# Fitting a nanobody to a FaeA-like protein

A phenylalanine projects from a helix amid glutamates and aspartates, giving a mostly acidic site an oily patch. The site belongs to the target, a FaeA-like protein from Halobacteria, and the binder is a 116-residue nanobody. All structures and outcomes here come from computation rather than measurement.

Target sequence: MAGRKETVSDSEILNFFAESDDPVLTTSEVADAFDFSNEGMRKRLYSLVDESALDYKKAGRSPVWWLTEAGRESLNEPEEPRDQS

Starting nanobody: EVQLVESGGGLVQAGGSLGLSCSASGLTVSNALSGWYRQAPGKQREFVARILRRGIISYADTVKGRFTISRDNAKNTVYLQMNSLKPEDTAVYYCSSYALGLGKYWGQGTLVTVSS

Folding the sequences together gives this model.
């Protein structure tokens, strides 16, 4: 949208899942990593579910999320150069 | 206890450069998602740059091409090199780091003032 700053890309979110040591992540964990509200991040994560990049399960009060094989495959697309450590 | 301490802020002329540092303790930056945010007087804090655990880097559009985020794992420090500074870059700059299991932490901030 014109005038709106993008603060996090789908690729960044999916890479965060891929590099996580936990098999699933909560909405709060992802939101805190990217400085989003829980509500804002939940909407973003549902959008990634609609694209089949994530899946989820309700675990009490809120969903837990995980990367699908399709989501993992999408991370093989060309991306911006990374810092060399 | 986790602590993040920013340094390197100051007064600089437009077109100049500054390097910011964020020293971490209690948290290992090589295992963290780290970033820089800034807050100008009277405005909301905004994203500047982020580096993921495995080195994927993002920038806000307003700083892309002028600022560079990096980290030095041996010094446990995250950096922001700011070039071609503009008066609009005037803000308090905050370092953040997030590690799963520990949570998100913020530094106290360092003031950058860019004069025309």
């Amino acid at each position: 949208m014109a005038g709106r700053k993008e603060t996090v890309s789908d690729s960044e979110i999916l890479n965060f899942f891929a590099e996580s040591d936990d098999p699933v992540l909560t909405t709060s964990e992802v939101a805190d990593a990217f400085d989003f509200s829980n509500e804002g991040m939940r909407k973003r994560l549902y959008s990634l579910v609609d694209e089949s990049a994530l899946d989820y399960k309700k675990a009490g009060r809120s969903p837990v999320w995980w990367l699908t094989e399709a989501g993992r495959e999408s991370l093989n697309e060309p991306e911006e150069p990374r810092d060399q450590s | 206890e986790v602590q993040l301490v920013e340094s390197g802020g100051g007064l600089v002329q437009a077109g100049g450069s500054l390097g910011l540092s964020c020293s971490a303790s209690g948290l290992t930056v090589s295992n963290a998602l780290s970033g820089w945010y800034r807050q100008a007087p009277g405005k909301q804090r905004e994203f500047v740059a982020r580096i993921l655990r495995r080195g994927i880097i993002s920038y806000a559009d307003t700083v892309k091409g002028r600022f560079t985020i990096s980290r030095d794992n041996a010094k446990n420090t995250v950096y922001l090199q700011m070039n071609s500074l503009k008066p609009e870059d005037t803000a308090v700059y905050y370092c953040s780091s997030y590690a799963l299991g520990l949570g998100k932490y913020w530094g106290q901030g360092t003031l950058v003032t860019v004069s025309s």

Residues are numbered sequentially along each chain, not by an antibody scheme. Every mutation is made in the binder and compared with the reference, the best design so far.

## Valine in place of Arg53

Problem: Arg53, in CDR2, hydrogen-bonds to the target's Glu19 and forms a salt bridge with Asp21. How does valine fare here?

Solution: The ranking is about the same, and the reference stays. Val53 loses the salt bridge but still rests against Glu19 and bonds to it through its own backbone, suggesting that the charge pair is dispensable.

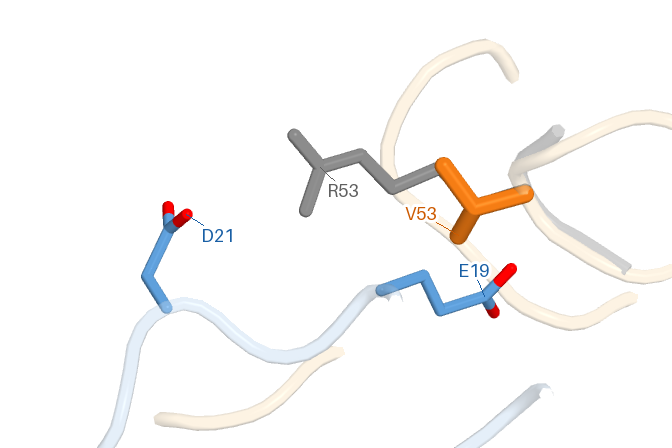
Valine in place of Arg53 near the target's Glu19 and Asp21, with the old side chain gray, the new one orange and target residues blue. Here and below, any dashes link polar atoms that lie close in one sampled model; a bond that most other predictions lack is treated as absent in the text.

## Isoleucine in place of Leu52

Problem: Leu52, in CDR2, lies against the target's Asn15 and Glu19. What does its isomer do?

Solution: The variant ranks worse and has no reliable modelled placement. Isoleucine is similarly hydrophobic, so its branch close to the backbone may fit poorly against the helix.

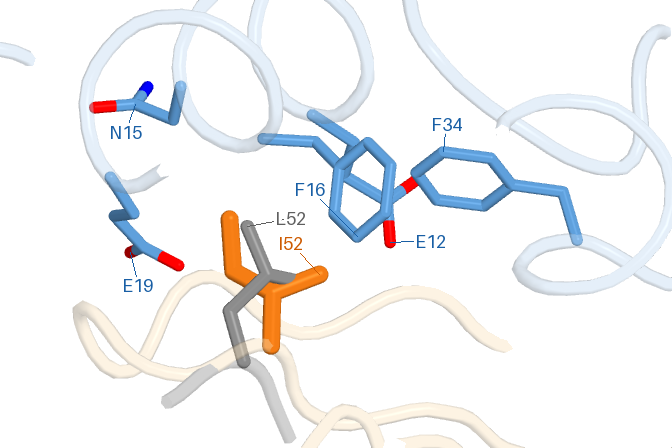
Isoleucine in place of Leu52, near the target's Asn15, Phe16 and Glu19.

## Arginine in place of Leu100

Problem: Leu100, in CDR3, touches the target's Leu25 and Glu29. What happens with a positive side chain?

Solution: Predicted binding is much weaker, and the binder's position becomes uncertain. Despite the acids nearby, this spot probably needs nonpolar contact with Leu25.

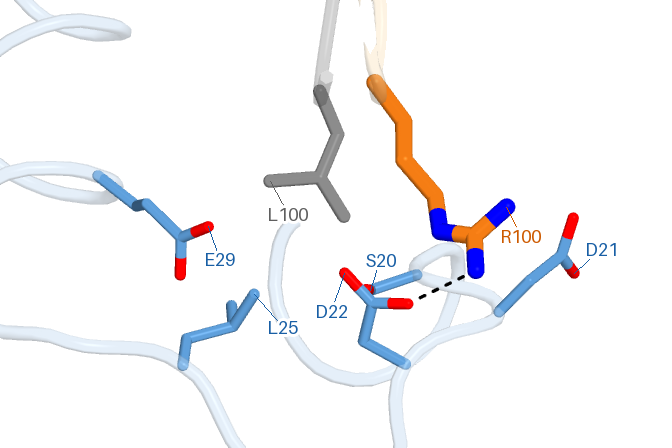
Arginine in place of Leu100, near the target's Asp22, Leu25 and Glu29.

## Leucine in place of Ile56

Problem: Ile56, in CDR2, touches the target's Asn15. Does moving its branch outward matter?

Solution: The design ranks better and becomes the reference. Leu56 keeps Asn15 and also reaches the target's Glu12, so it likely covers more of the helix.

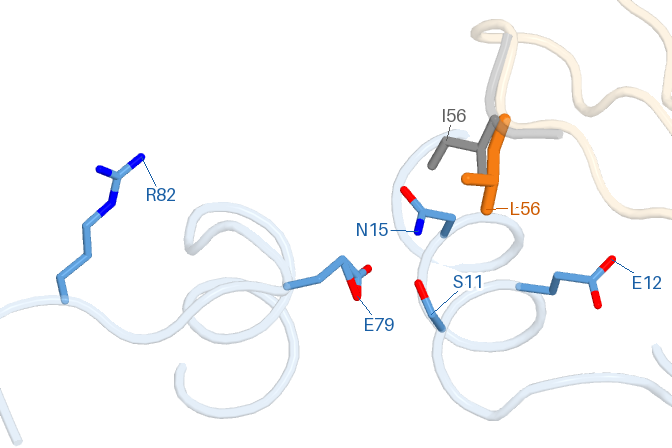
Leucine in place of Ile56, near the target's Glu12 and Asn15.

## Lysine in place of Tyr98

Problem: Tyr98, in CDR3, sits against the target's Phe16, Asp32 and Ala33 and hydrogen-bonds to the backbone of Glu29. How does lysine compare?

Solution: It ranks far worse, with no dependable pose. A flexible, charged chain is presumably a poor substitute for a broad ring beside Phe16 and Ala33.

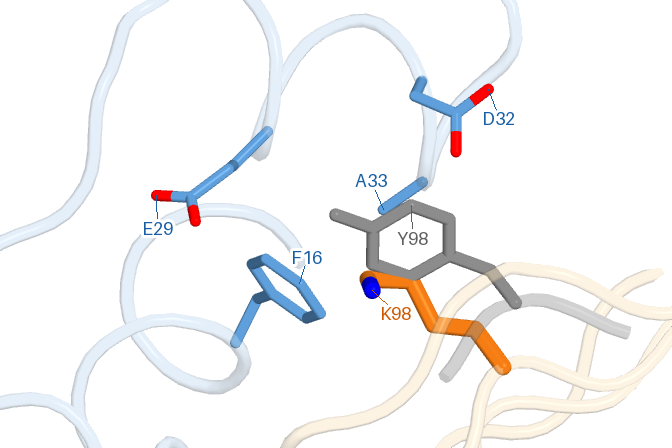
Lysine in place of Tyr98, near the target's Phe16, Glu29, Asp32 and Ala33.

## Asparagine in place of Leu52

Problem: In the current reference, Leu52 contacts the target's Glu12, Asn15 and Glu19. What does a polar residue of similar shape do?

Solution: The variant is predicted to bind far more weakly, and its docking is unresolved. Together with the isoleucine result, this suggests that both leucine's shape and its nonpolar character matter.

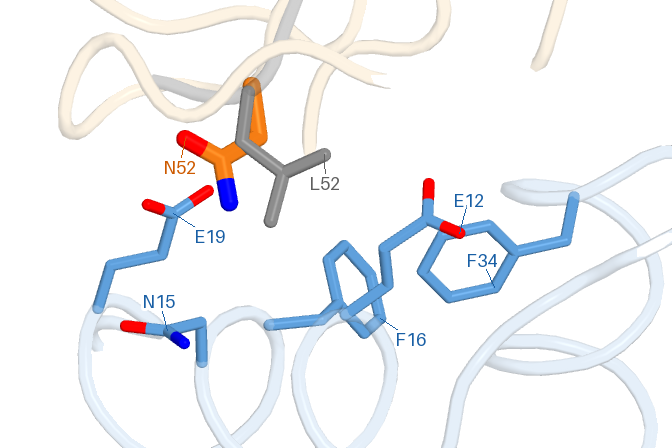
Asparagine in place of Leu52, laid onto the earlier design's pose near the target's Glu12, Asn15 and Glu19.

## Asparagine in place of Arg53

Problem: Arg53 engages the target's Glu19 and Asp21. How does a short amide fare?

Solution: It ranks worse. Asn53 keeps its packing and backbone bond with Glu19 but loses Asp21, and the binder's Ser58 stops packing against the target's Glu12. Valine gives up the same salt bridge at no evident cost, so the contacts do not clearly explain the drop.

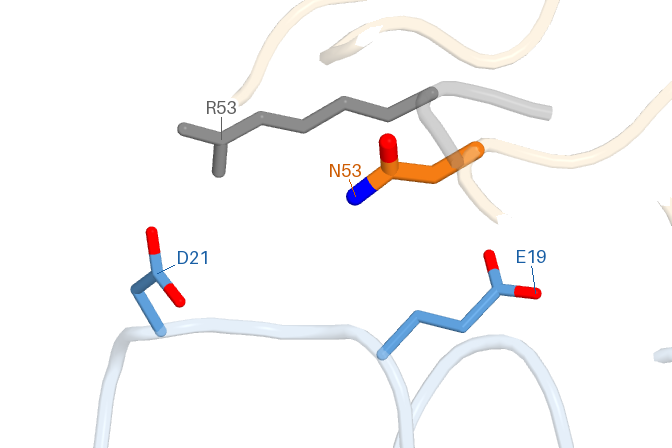
Asparagine in place of Arg53, near the target's Glu19 and Asp21.

## Valine in place of both Leu52 and Leu100

Problem: Leu52 touches the target's Glu12, Asn15 and Glu19, while Leu100 touches Asp22, Leu25 and Glu29. What follows from shortening both?

Solution: The pair ranks far worse and cannot be placed with confidence. Valine may leave gaps at either spot, and the two effects cannot be separated.

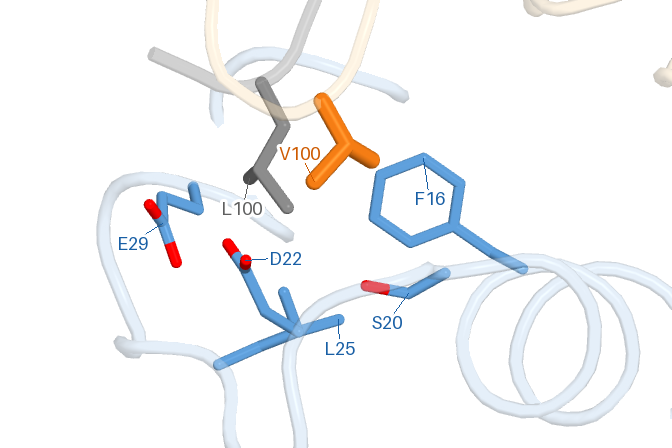
Valine in place of Leu100, near the target's Asp22, Leu25 and Glu29.

## Valine in place of Leu56

Problem: Leu56 spans the target's Glu12 and Asn15. What does a smaller hydrophobic residue do?

Solution: Predicted binding weakens. Val56 touches only Asn15, and the binder's Ser58 also loses its packing with Glu12. Like isoleucine, valine seems to lack leucine's reach here.

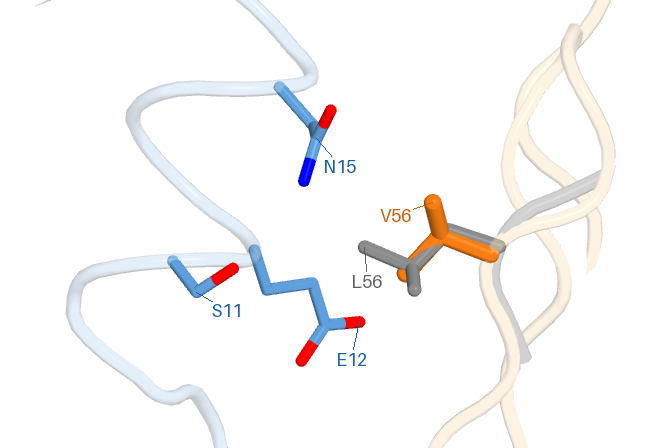
Valine in place of Leu56, near the target's Glu12 and Asn15.

## Lysine in place of Arg53, arginine in place of Leu56

Problem: Arg53 bonds to the target's Glu19 and Asp21, and Leu56 rests on Glu12 and Asn15. How do these mutations fare together?

Solution: The design ranks worse. Lys53 preserves the hydrogen bonds and salt bridge but no longer packs against Glu19, while Arg56 trades leucine's contacts for a hydrogen bond to the target's Ser11. Lost packing is a plausible cause, though neither mutation is isolated.

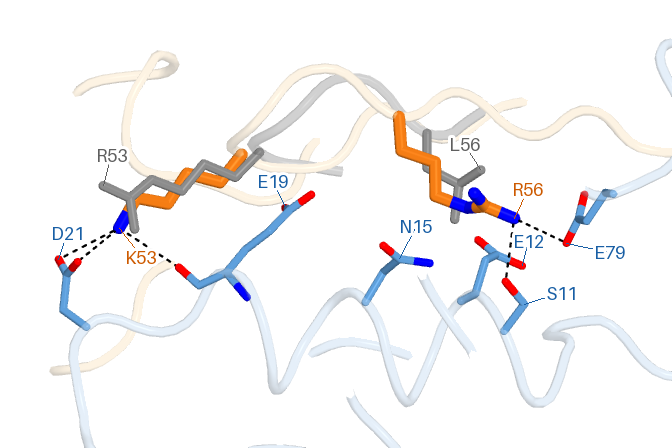
Lysine in place of Arg53 and arginine in place of Leu56, near the target's Ser11, Glu12, Asn15, Glu19 and Asp21.

## Asparagine in place of Arg50

Problem: Arg50, in CDR2, forms a salt bridge with the target's Glu12 and leans on Phe34. What happens with a short, neutral residue?

Solution: The ranking is far worse, and no trustworthy pose emerges. Asparagine probably lacks both the charge to pair with Glu12 and the length to cover Phe34.

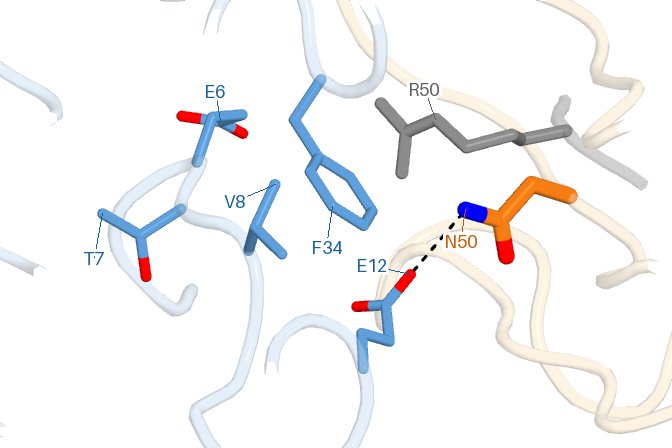
Asparagine in place of Arg50, near the target's Thr7, Glu12 and Phe34.

## Isoleucine in place of Leu100

Problem: Leu100 contacts the target's Asp22, Leu25 and Glu29. Does branching matter here?

Solution: The ranking hardly moves, so the reference keeps leucine. Ile100 touches the target's Phe16 instead, and one nonpolar contact may compensate for another.

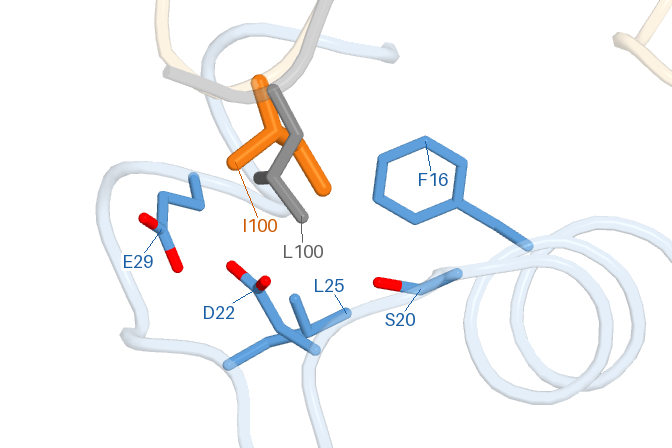
Isoleucine in place of Leu100, near the target's Phe16, Leu25 and Glu29.

## Arginine in place of Gly101

Problem: Gly101, in CDR3, has no lasting contact with the target. What does a long, charged side chain do?

Solution: The design is predicted to bind more tightly and becomes the reference. Arg101 forms a salt bridge with the target's Asp22, although the binder's Ser58 loses its packing with Glu12. Unlike arginine at position 100, it adds a charge without removing a hydrophobic side chain, which likely explains the contrast.

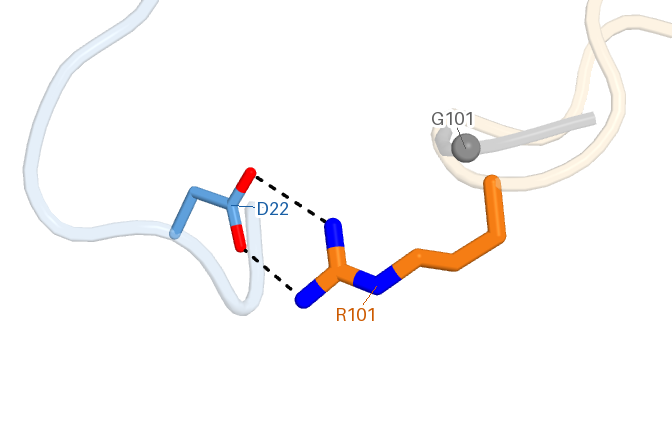
Arginine in place of Gly101, near the target's Asp22.

## Histidine in place of Arg50, lysine in place of Ser58

Problem: Arg50 engages the target's Glu12, Phe34 and Thr7 backbone, while Ser58, also in CDR2, hydrogen-bonds to Glu12. What happens when the positive charge moves from position 50 to 58?

Solution: Predicted binding is far weaker, with no settled pose. Lysine apparently does not make up for the arginine, and it may do harm of its own.

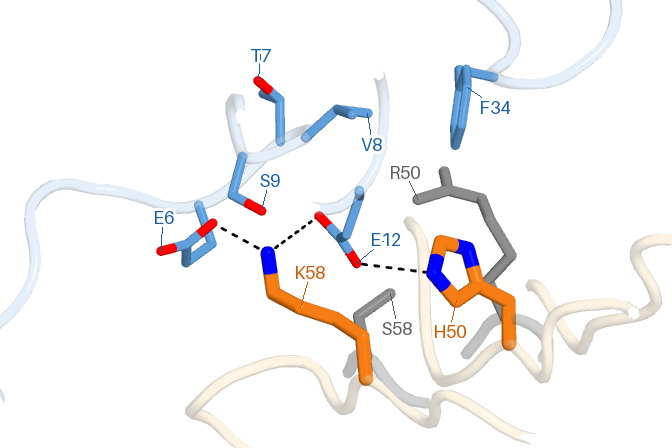
Histidine in place of Arg50 and lysine in place of Ser58, near the target's Thr7, Glu12 and Phe34.

## Methionine in place of Arg50, phenylalanine in place of Leu100

Problem: Arg50 meets the target's Thr7, Glu12 and Phe34, and Leu100 meets Asp22, Leu25 and Glu29. How does this nonpolar pair fare?

Solution: It ranks far worse, and its placement is unreliable. Methionine cannot form the salt bridge, and phenylalanine may crowd Leu25. Either could be responsible.

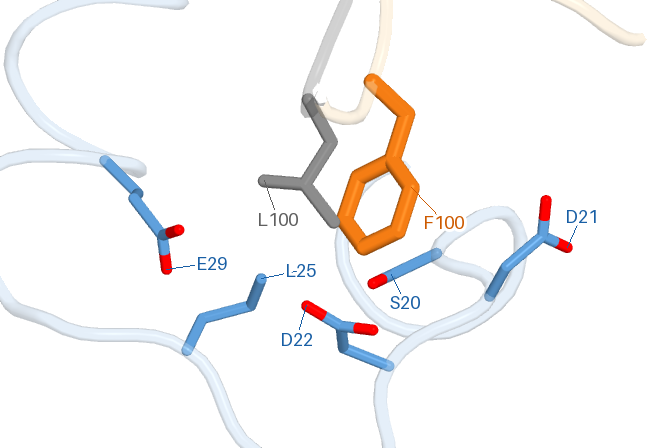
Phenylalanine in place of Leu100, near the target's Asp22, Leu25 and Glu29.

## Phenylalanine in place of Tyr98, aspartate in place of Ala99

Problem: Tyr98 touches the target's Phe16, Asp32 and Ala33 and bonds to the Glu29 backbone, while neighbouring Ala99 makes no persistent contact. What do these mutations do?

Solution: The design ranks better, and both carry forward. Phe98 keeps the ring's contacts and packs against Glu29 without the hydrogen bond, while Asp99 makes no steady contact. Elsewhere, the binder's Leu33 reaches the target's Ala33, Arg54 pairs with Glu77, and Ser58 again packs against Glu12. The interface may settle more snugly, but neither mutation can be credited alone.

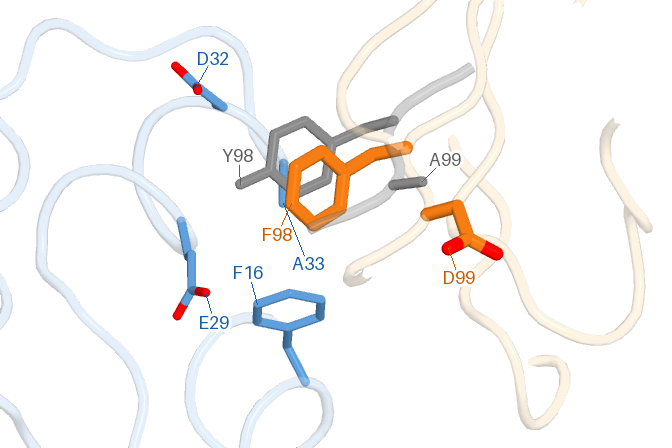
Phenylalanine in place of Tyr98 and aspartate in place of Ala99, near the target's Phe16, Glu29, Asp32 and Ala33.

## Threonine in place of Arg53, leucine in place of Phe98

Problem: Arg53 engages the target's Glu19 and Asp21, and Phe98 covers Phe16, Glu29, Asp32 and Ala33. How do smaller residues compare?

Solution: The variant is expected to bind much more weakly. Thr53 hydrogen-bonds to Glu19 but loses Asp21, and Leu98 keeps only Phe16 and Ala33. The binder's Arg54 and Trp106 also let go of the target's Glu77 and Asp35, respectively. The missing ring is a likely contributor, though threonine may share the blame.

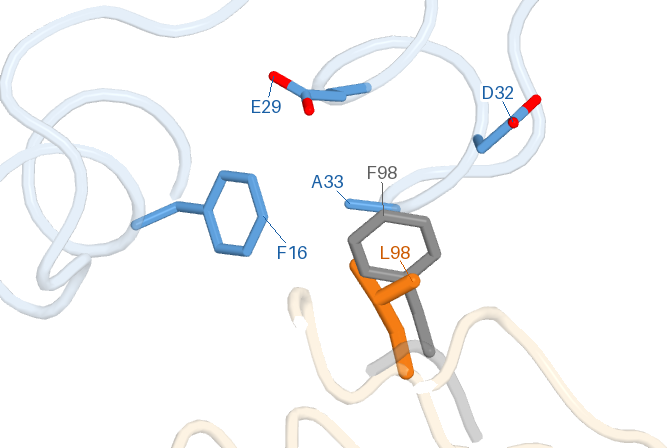
Leucine in place of Phe98, near the target's Phe16, Glu29, Asp32 and Ala33.

## Phenylalanine in place of Ser58

Problem: Ser58 touches and hydrogen-bonds to the target's Glu12. What does a large ring do?

Solution: It ranks worse. Phe58 touches Glu12 but cannot form the hydrogen bond. The binder's Leu52 gains the target's Glu12 and loses Phe16, Leu33 loses Ala33, and Arg54 loses Glu77, suggesting that the bulk shifts the interface.

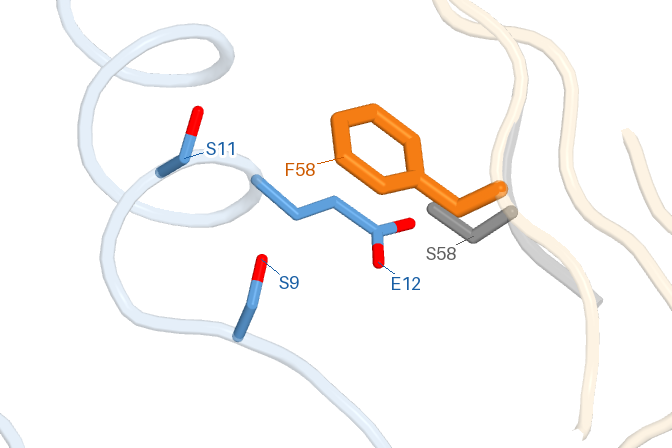
Phenylalanine in place of Ser58, near the target's Ser9, Ser11 and Glu12.

## The final design

The best design carries leucine in place of Ile56, phenylalanine in place of Tyr98, aspartate in place of Ala99 and arginine in place of Gly101. It ranks far better than the start, and its predicted interface is moderately confident.

Final nanobody: EVQLVESGGGLVQAGGSLGLSCSASGLTVSNALSGWYRQAPGKQREFVARILRRGLISYADTVKGRFTISRDNAKNTVYLQMNSLKPEDTAVYYCSSFDLRLGKYWGQGTLVTVSS

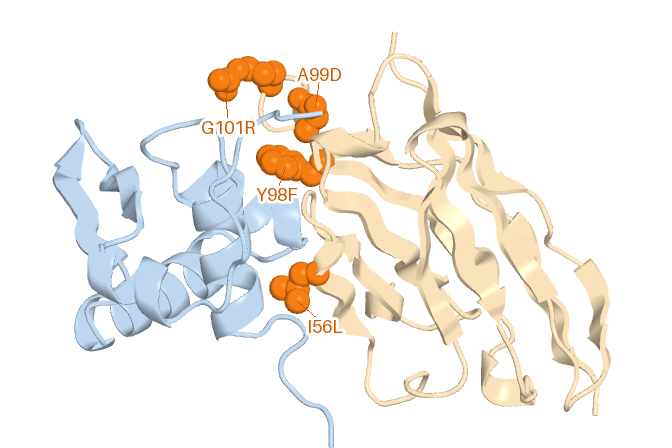
The whole final complex, with the target pale blue, the binder pale orange and side chains that differ from the start as orange spheres.

## What this target wants

The predictions favor well-fitted nonpolar side chains around the target's Phe16 and along its helices: an aromatic ring at binder position 98, leucine at 52 and 56, and leucine or isoleucine at 100. Leu33 and the framework contacts with the target's Thr7 and Asp35 also contribute to the modelled interface but are untested.

Positive charge is favored at particular spots: Arg50 against the target's Glu12 and Phe34, and Arg101 beside Asp22. Position 53 accepts arginine or valine, and position 58 suits a small hydrogen-bonding serine.

The predictions argue against replacing Arg50, branching near the backbone at 52 or 56, asparagine at 52 or 53, and bulk at 58. Acidic as this site is, they strongly disfavor trading the packing side chain at 98 or 100 for a positive charge.